Designing a nanobody against a helical surface of a Methylobacterium phage tail protein

A protein surface rich in glycine, alanine and proline offers few side chains for hydrogen bonding, and a partner that covers it must also accommodate any charged groups nearby. This was the problem posed by a largely helical site on a phage tail protein from Methylobacterium, where small and nonpolar residues lay among acidic ones. All structures and outcomes described here were computed rather than measured, so the predicted effects on binding may be mistaken.

The target sequence, possibly a single domain of the protein, was: MAEFDIKGVTYRSGKMVGLTQIHVLRRAAPVIKPLFSGMATGMTPDVAGAIIEGLGELPDEKMNYILDHTLAVVEMKQDDQRWAKIKSTNGMAFMFDEIGRNGLLMLTISAYVLYDNYYPLFLEAPLLFSGGGQFQLPN

The binder, a nanobody of 117 residues, began as: QVQLQESGGGLVQAGGSLRLSCKASGITVSDYAMTWYRQAPGKERELVALIFRSGFIFTVDSVKGRFTISRDNVQNTVYLEMNNLKPEDTAVYYCNADNLRTEADYWGQGTQVTVSS

Predicted structure:
Amino acid sequence: MAEFDIKGVTYRSGKMVGLTQIHVLRRAAPVIKPLFSGMATGMTPDVAGAIIEGLGELPDEKMNYILDHTLAVVEMKQDDQRWAKIKSTNGMAFMFDEIGRNGLLMLTISAYVLYDNYYPLFLEAPLLFSGGGQFQLPN
Amino acid sequence: QVQLQESGGGLVQAGGSLRLSCKASGITVSDYAMTWYRQAPGKERELVALIFRSGFIFTVDSVKGRFTISRDNVQNTVYLEMNNLKPEDTAVYYCNADNLRTEADYWGQGTQVTVSS
């Protein structure tokens, strides 16, 4: 799991698996592909801001799909150093009011998850990101 | 019919400046994420700068502080102001319009920029 900090709070991103990876990539590729192509270093505030802007420009159904699945693999570091999921087991509720009431924080967390899950894949197999919103499975 | 027409390229000495223009017809530039890409011979096309519909700007590290993207909604034109040009900036520069909501994607024909040492 990859760790990241937002305003003094530590989160970590798990991996989306199976068909979820494909379905999220199909929706997110138009946002993340051009930005990943232009990155010289890792995740910066400028890259995060650009991902957030791009997510906000998507149709609501695509944006909500991406948020639902990216936030489902996130844990927040607790005061006692344990990790807690930010979404409930059934995915219907946020476990922390600060996150559930803060759309910008949700988009920011999602941007870090997209980076963690897809930037390594982009470096290894950039053709999977071709065609904007289209994803083509390898043979 | 949608058209993006790049202009303002040319030959310039290192350290010089150019201003590229991308004039759009058939679309309104403020409805699109507008991007400048470049491609040098034998290299892959790479992002240079992007302006979102909101006006948020992203510029790649290799040209940050030297290149500035801007948008003029009255003239329906996007610009790339290029300063302190270097030989590695030599490429064909392309304008792109992308509407993420409708998945519409348009490209210009490109304008050559050549920076001599």
């Amino acid at each position: 799991m990859a760790e990241f900090d937002i305003k003094g709070v530590t989160y970590r991103s798990g991996k989306m698996v199976g068909l979820t990876q494909i379905h999220v990539l199909r929706r997110a590729a138009p946002v993340i592909k051009p930005l990943f192509s232009g990155m010289a270093t890792g995740m910066t505030p400028d890259v995060a801001g650009a991902i957030i802007e791009g997510l906000g420009e998507l149709p609501d159904e695509k944006m909500n799909y991406i948020l639902d699945h990216t936030l489902a693999v996130v844990e927040m570091k607790q005061d006692d150093q344990r990790w807690a999921k930010i979404k409930s087991t059934n995915g219907m509720a946020f476990m922390f009011d600060e996150i559930g009431r803060n759309g910008l924080l949700m988009l920011t967390i999602s941007a870090y998850v997209l980076y963690d899950n897809y930037y390594p894949l982009f470096l290894e197999a950039p053709l999977l990101f071709s065609g904007g919103g289209q994803f083509q499975l390898p043979n | 019919q949608v058209q993006l027409q790049e202009s303002g390229g040319g030959l310039v000495q290192a350290g010089g400046s150019l201003r590229l223009s991308c004039k759009a017809s058939g679309i309104t530039v403020s409805d699109y994420a507008m991007t400048w890409y470049r491609q040098a011979p034998g290299k892959e096309r790479e992002l240079v700068a992007l302006i979102f519909r909101s006006g948020f700007i992203f510029t790649v590290d290799s040209v940050k502080g030297r290149f500035t993207i801007s948008r003029d909604n009255v003239q329906n034109t996007v610009y790339l102001e290029m300063n302190n040009l270097k030989p590695e900036d030599t490429a064909v520069y392309y304008c792109n319009a992308d509407n993420l909501r409708t998945e519409a994607d348009y490209w210009g024909q490109g304008t050559q920029v050549t920076v001599s040492s």

Residues were numbered sequentially along each chain, without an antibody numbering scheme. Every mutation was in the binder, and each round was made from and compared with the best design so far, called the template. At the start, CDR2 lay against the target helix running from Asp46 to Glu57, CDR3 reached target Pro30 and Lys62, and framework residues met target Pro34, Gly38, Ala40 and Asp46.

Round 1 changed Phe56 to Lys and Phe58 to Asn in CDR2. The first ring had rested on target Gly49, Ala50 and Glu53, and the second on target Leu35, Asp46, Val47 and Ala50. The variant came out behind in the prediction, with no reliable placement on the target. Polar side chains were probably poor cover for this largely nonpolar patch.

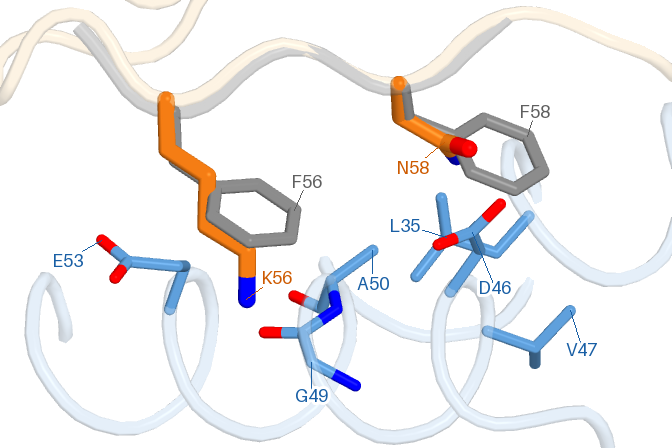
Phe56 to Lys and Phe58 to Asn, overlaid on the template's pose near target Leu35, Val47, Ala50 and Glu53, with old side chains in gray, new ones in orange and target residues in blue. Each close-up shows one of several predicted models, with close polar atoms joined by dashes; the text follows the consensus of the predictions, so the two can differ.

Round 2 took Leu100 to Phe in CDR3, where the leucine had lain against target Pro30, Gly54 and Glu57. The modelled interaction became weaker. The ring kept only Pro30. Binder Arg53 gained a salt bridge to target Glu57 and binder Arg101 reached target Pro59, but binder Glu103 lost its salt bridge to target Lys62. In these surroundings, the larger residue seemed to shift the loop.

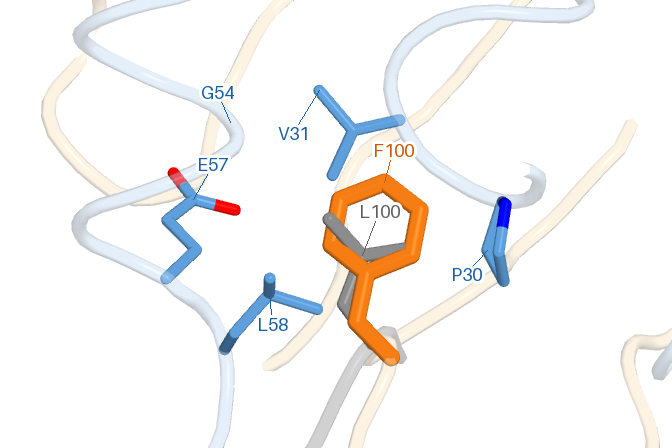
Leu100 to Phe beside target Pro30, Gly54 and Glu57.

Round 3 combined Ala33 to Tyr in CDR1 with Leu100 to Ser and Arg101 to Phe. Leu100 had covered target Pro30, Gly54 and Glu57, while Ala33 only grazed target Glu57, and Arg101 target Glu57, Leu58 and Pro59. This design fell far behind in the prediction and had no dependable pose. Lost nonpolar contact at position 100 was one possible cause, as was crowding by the new rings.

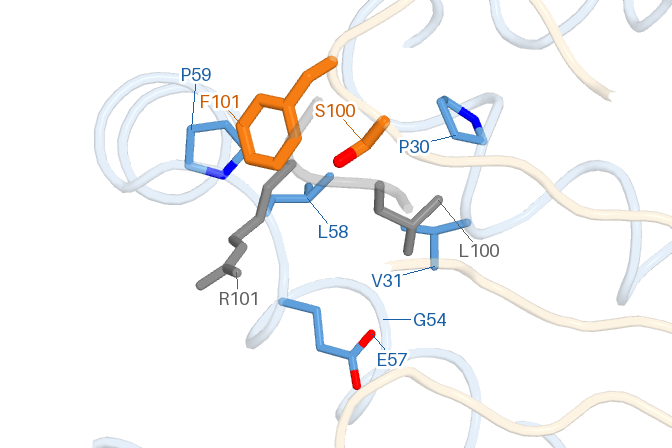
Leu100 to Ser and Arg101 to Phe near target Pro30, Gly54, Glu57 and Pro59.

In round 4, Arg53 to Asn accompanied Glu103 to Asp. Arg53 had leaned on target Glu57 and hydrogen-bonded to it through the binder backbone, and Glu103 had paired with target Lys62. The modelled interaction was much weaker, and the binding geometry uncertain. Both replacements were shorter, and one removed a positive charge beside an acidic helix, but their effects could not be separated.

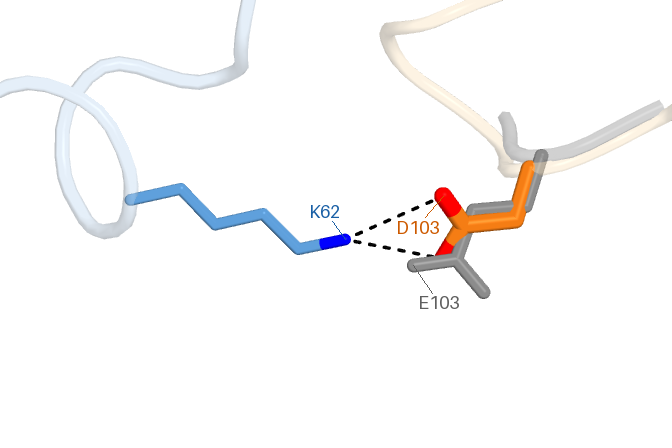
Glu103 to Asp beside target Lys62.

Round 5 introduced Phe58 to Tyr, on the patch around target Leu35 and Val47, and Glu103 to Asn, at the salt bridge to target Lys62. The variant came out about level in the prediction, and the template was kept. Tyr58 preserved the contacts of the phenylalanine, whereas Asn103 only brushed target Pro30 and Lys62. Unless the two effects cancelled, the hydroxyl was tolerated and the salt bridge dispensable.

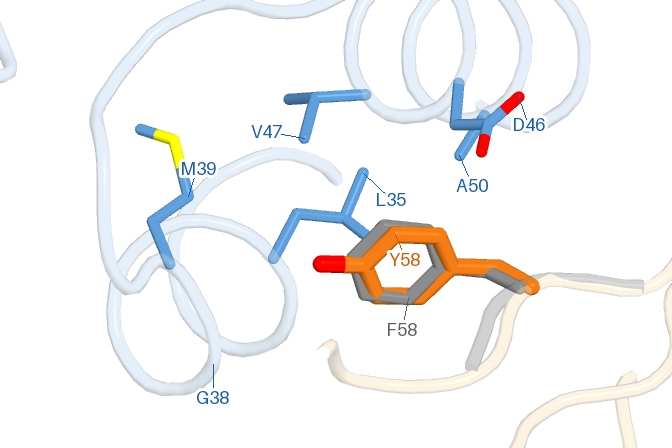
Phe58 to Tyr among target Leu35, Asp46, Val47 and Ala50.

Round 6 brought together Phe56 to Ile, Leu100 to Phe and Glu103 to Asp. The original residues had met the target around Ala50, Gly54 and Lys62, respectively. The prediction put the variant far behind, without a credible pose. Disturbing the CDR2 and CDR3 contacts at once may have left too little to locate the binder.

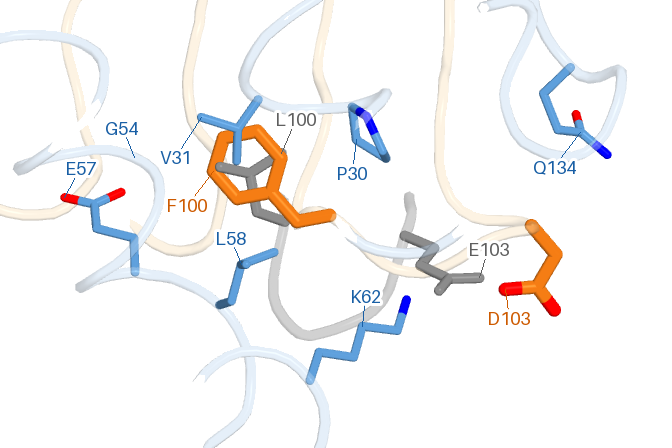
Leu100 to Phe and Glu103 to Asp near target Pro30, Glu57 and Lys62.

Round 7 changed Phe58 to Arg, Leu100 to His and Glu103 to Tyr, replacing the nonpolar contacts at target Leu35 and Pro30 and the partner of target Lys62. A much weaker modelled interaction followed, and the binder could not be placed with confidence. Setting charged or polar groups against both nonpolar patches was a likely cost.

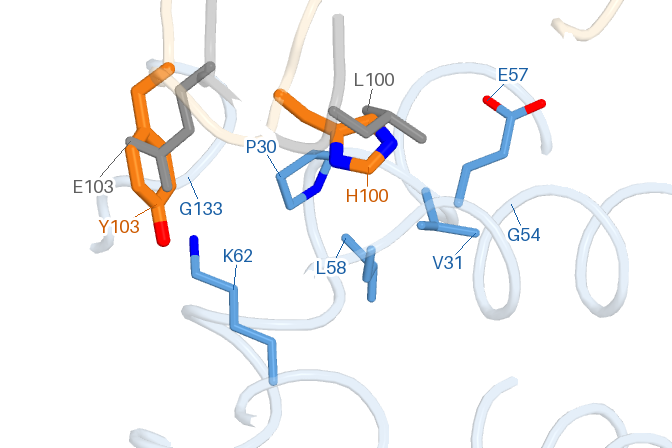
Leu100 to His and Glu103 to Tyr, overlaid on the template's pose near target Pro30, Gly54 and Lys62.

Round 8 paired Ala33 to Thr with Phe58 to Val. The alanine had scarcely reached target Glu57, while the ring had spanned target Leu35, Asp46, Val47 and Ala50. The pair came out behind in the prediction, with the pose unresolved. Valine was perhaps too short to span that patch, though the threonine may also have contributed.

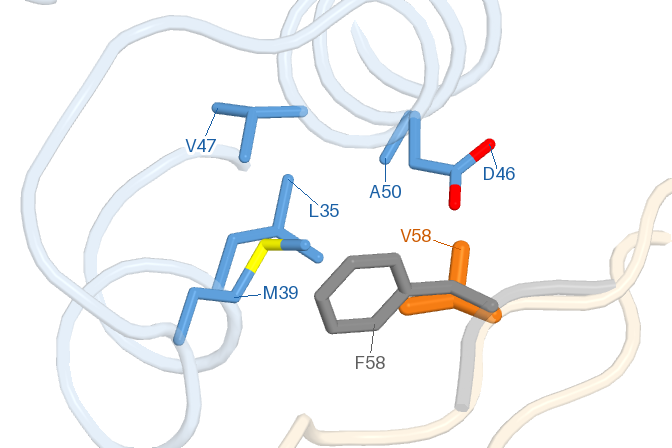
Phe58 to Val near target Leu35, Val47 and Ala50.

In round 9, Phe52 to Tyr and Phe58 to Trp enlarged two CDR2 rings. Phe52 had lain along target Ala50, Glu53, Gly54 and Glu57, and Phe58 beside target Leu35 and Val47. The modelled interaction weakened sharply and no trustworthy pose emerged. One or both sites may have lacked room for the added atoms.

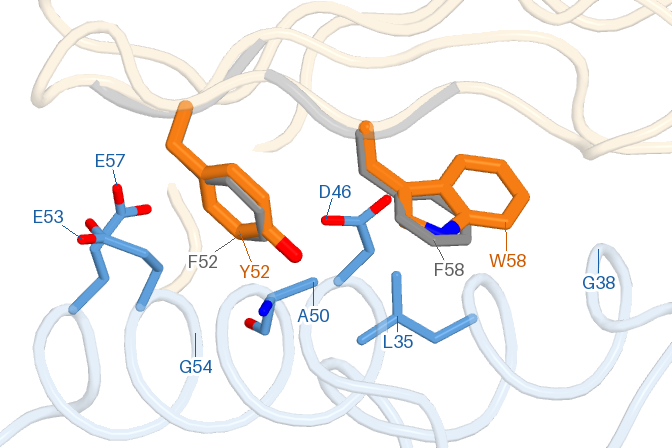
Phe52 to Tyr and Phe58 to Trp, overlaid on the template's pose near target Leu35, Ala50, Gly54 and Glu57.

Round 10 made the single mutation Phe52 to Met, at the contact with target Ala50, Glu53, Gly54 and Glu57. It finished far behind in the prediction, again lacking a reliable pose. This template apparently depended on a flat ring lying close to the helix, where glycine left the backbone exposed.

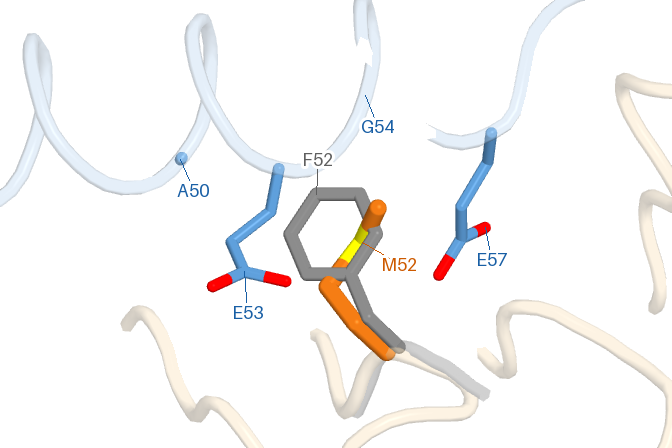
Phe52 to Met beside target Ala50, Glu53, Gly54 and Glu57.

Round 11 combined Phe56 to Gly, Asp98 to Ala and Leu100 to Phe. Phe56 had covered target Gly49, Ala50 and Glu53, and Leu100 target Pro30, Gly54 and Glu57; Asp98 had no persistent partner. The modelled interaction became much weaker and the placement doubtful. Deleting the side chain at position 56 plausibly added to the cost seen for Phe100 in round 2.

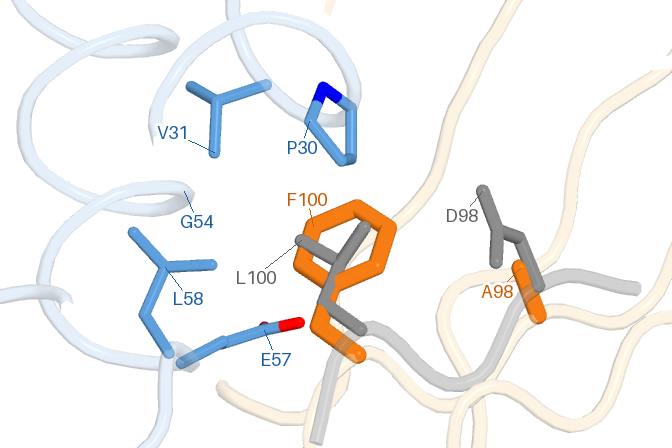
Asp98 to Ala and Leu100 to Phe near target Pro30, Gly54 and Glu57.

Round 12 changed Asp105 to Glu, at a CDR3 position with no lasting target contact. The variant came out ahead in the prediction and became the template. Glu105 only skimmed target Phe135 and Gln136, but a hydrogen bond appeared between the backbones of binder Arg101 and target Glu57. The benefit may therefore have been indirect, arising from how the loop sat.

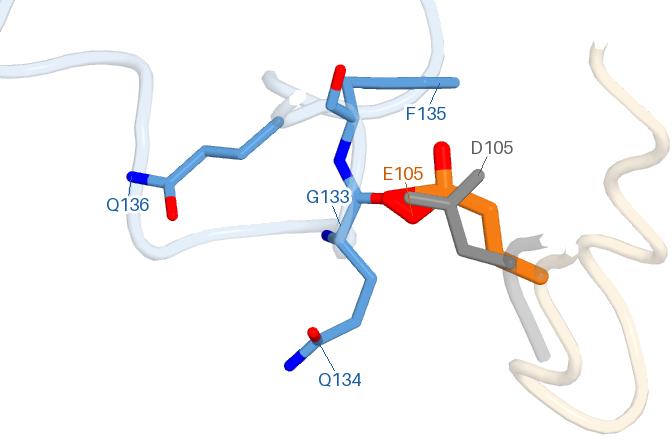
Asp105 to Glu near target Phe135 and Gln136.

Round 13 took Phe56 to Leu, replacing the ring over target Gly49, Ala50 and Glu53. Here the modelled interaction was weaker. Leucine kept only Glu53, and binder Phe52 lost its contact with target Gly54, suggesting that the two neighbouring rings had helped to seat each other.

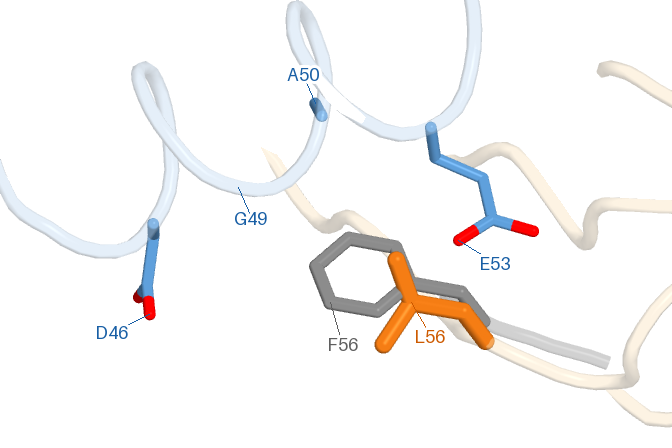
Phe56 to Leu beside target Gly49, Ala50 and Glu53.

Round 14 paired Leu100 to Asp with Arg101 to Tyr. In this template, Leu100 touched target Gly54, Glu57 and Leu58, while Arg101 made its backbone bond to target Glu57 and a salt bridge to target Asp60. The prediction placed the variant behind. Asp100 retained only Leu58, and Tyr101 rested on target Pro59 with neither polar link. Adding a negative charge and removing a positive one probably suited this acidic stretch poorly.

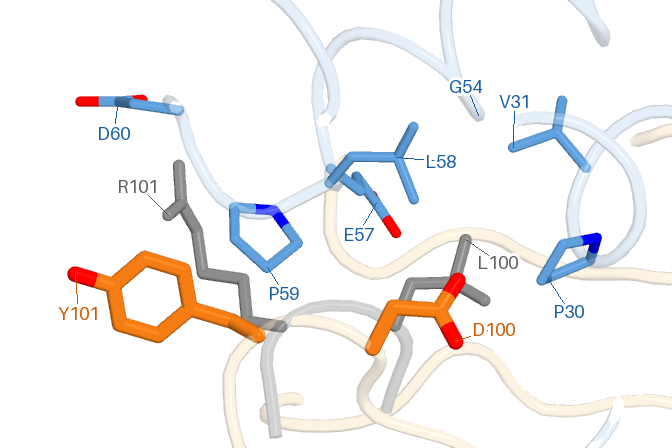
Leu100 to Asp and Arg101 to Tyr near target Glu57, Leu58, Pro59 and Asp60.

Round 15 introduced Arg53 to Asn, Phe56 to Leu and Asp98 to Arg. Arg53 had engaged target Glu57, Phe56 had lain over target Gly49, Ala50 and Glu53, and Asp98 had marginal contact with target Phe135. The design dropped far behind in the prediction, with no settled pose. As in round 4, the loss of Arg53 was a suspect, but it was not tested alone.

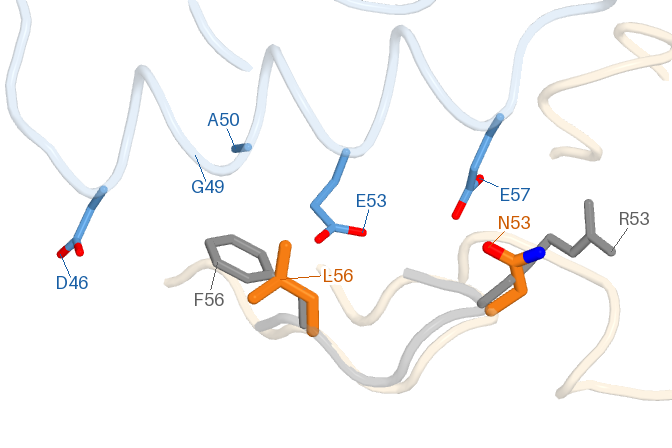
Arg53 to Asn and Phe56 to Leu, overlaid on the template's pose near target Ala50, Glu53 and Glu57.

Round 16 combined Ala33 to Arg with Leu100 to Phe. The alanine had hardly touched target Glu57, and the leucine had met target Gly54, Glu57 and Leu58. The modelled interaction grew much stronger, and both mutations entered the template. Arg33 hydrogen-bonded to the backbone of target Pro30, and Phe100 added target Pro30 and Val31 to the leucine's contacts. Binder Leu47 reached target Leu35, although binder Arg101 lost its backbone bond. Since Phe100 alone had been unfavorable in round 2, the ring presumably needed Arg33, Glu105 or both to settle between the helices.

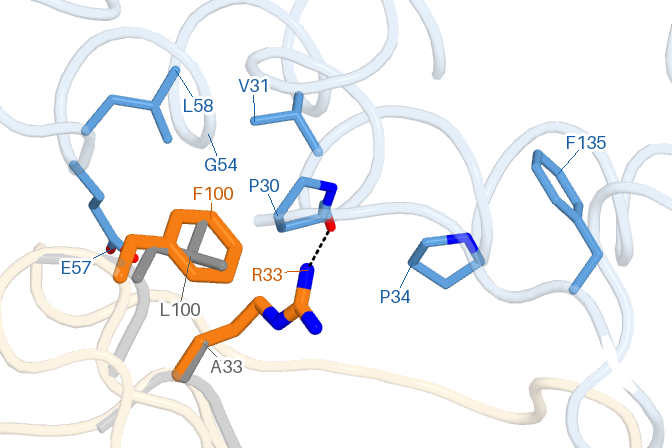
Ala33 to Arg and Leu100 to Phe near target Pro30, Val31, Gly54, Glu57 and Leu58.

Round 17 made Phe52 to Met, Phe56 to Leu and Asp98 to Phe. The two original rings had together covered target Gly49, Ala50, Glu53, Gly54 and Glu57, while Asp98 had no stable contact. This combination came out ahead in the prediction and was carried forward. Met52 lay on target Ala50 and Glu53, Leu56 on target Gly49 and Ala50, and Phe98 on target Pro30. The backbones of binder Arg53 and Ser54 now bonded to target Glu53, and Arg53 exchanged its backbone bond to target Glu57 for a salt bridge. Binder Leu47 left target Leu35, and binder Phe58 left target Asp46. Met52 and Leu56 had each been unfavorable alone in earlier templates. Firmer anchoring at target Pro30 may have let these slimmer residues bring CDR2 into a new fit, but no single mutation could be credited.

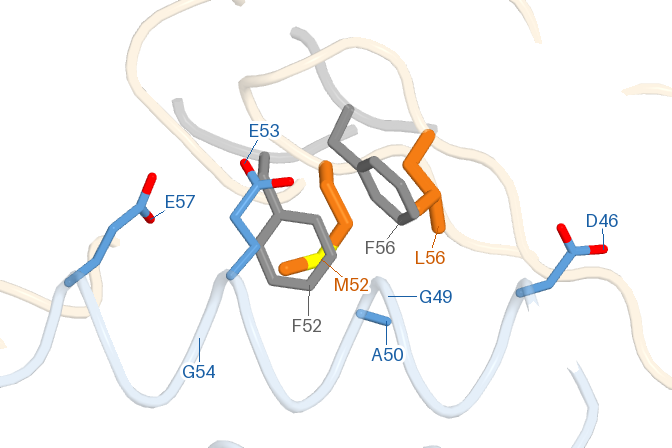
Phe52 to Met and Phe56 to Leu along target Gly49, Ala50, Glu53, Gly54 and Glu57.

The round 17 design was the best overall, far ahead of the start in the prediction and with a confidently modelled interface. It carried Arg33, Met52, Leu56, Phe98, Phe100 and Glu105, and its sequence was: QVQLQESGGGLVQAGGSLRLSCKASGITVSDYRMTWYRQAPGKERELVALIMRSGLIFTVDSVKGRFTISRDNVQNTVYLEMNNLKPEDTAVYYCNAFNFRTEAEYWGQGTQVTVSS

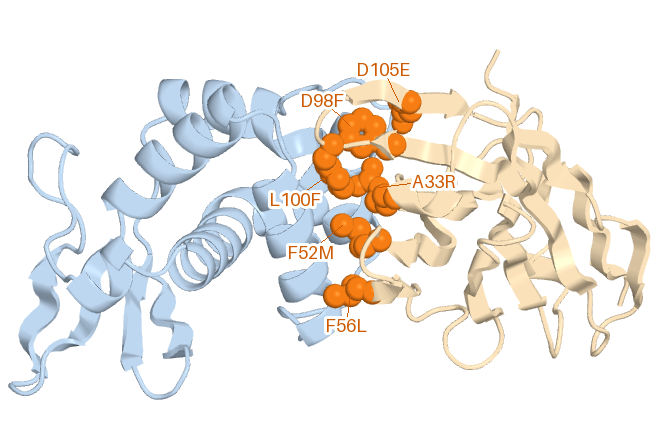
The whole final complex, with the target in pale blue, the binder in pale orange and side chains that differ from the start as orange spheres.

Taken together, the predictions favored nonpolar cover of the target helices, bordered by polar links to their acidic residues. The region of target Pro30, Val31, Gly54 and Leu58 was best served by phenylalanines at binder positions 98 and 100, together with Arg33 bonding to the target backbone. The patch at target Leu35 and Val47 suited Phe, and apparently Tyr, at binder position 58. Around target Gly49 and Ala50, binder positions 52 and 56 called for nonpolar side chains: phenylalanines in the earlier templates, and Met and Leu only in combination with Phe98 and the other retained mutations. Target Glu53 and Glu57 were met by binder Arg53, Ser54 and the backbone of Arg101. Glu was preferred to Asp at binder position 105, whereas the salt bridge from binder Glu103 to target Lys62 seemed optional.

The predictions disfavored designs with polar or very small residues at binder positions 56, 58 or 100, those that enlarged positions 52 and 58 together, and those that gave up Arg53 or Arg101, although all of these involved several mutations at once. They also argued against judging a mutation in one setting only, since Met52, Leu56 and Phe100 each came out behind alone and yet all belonged to the best design.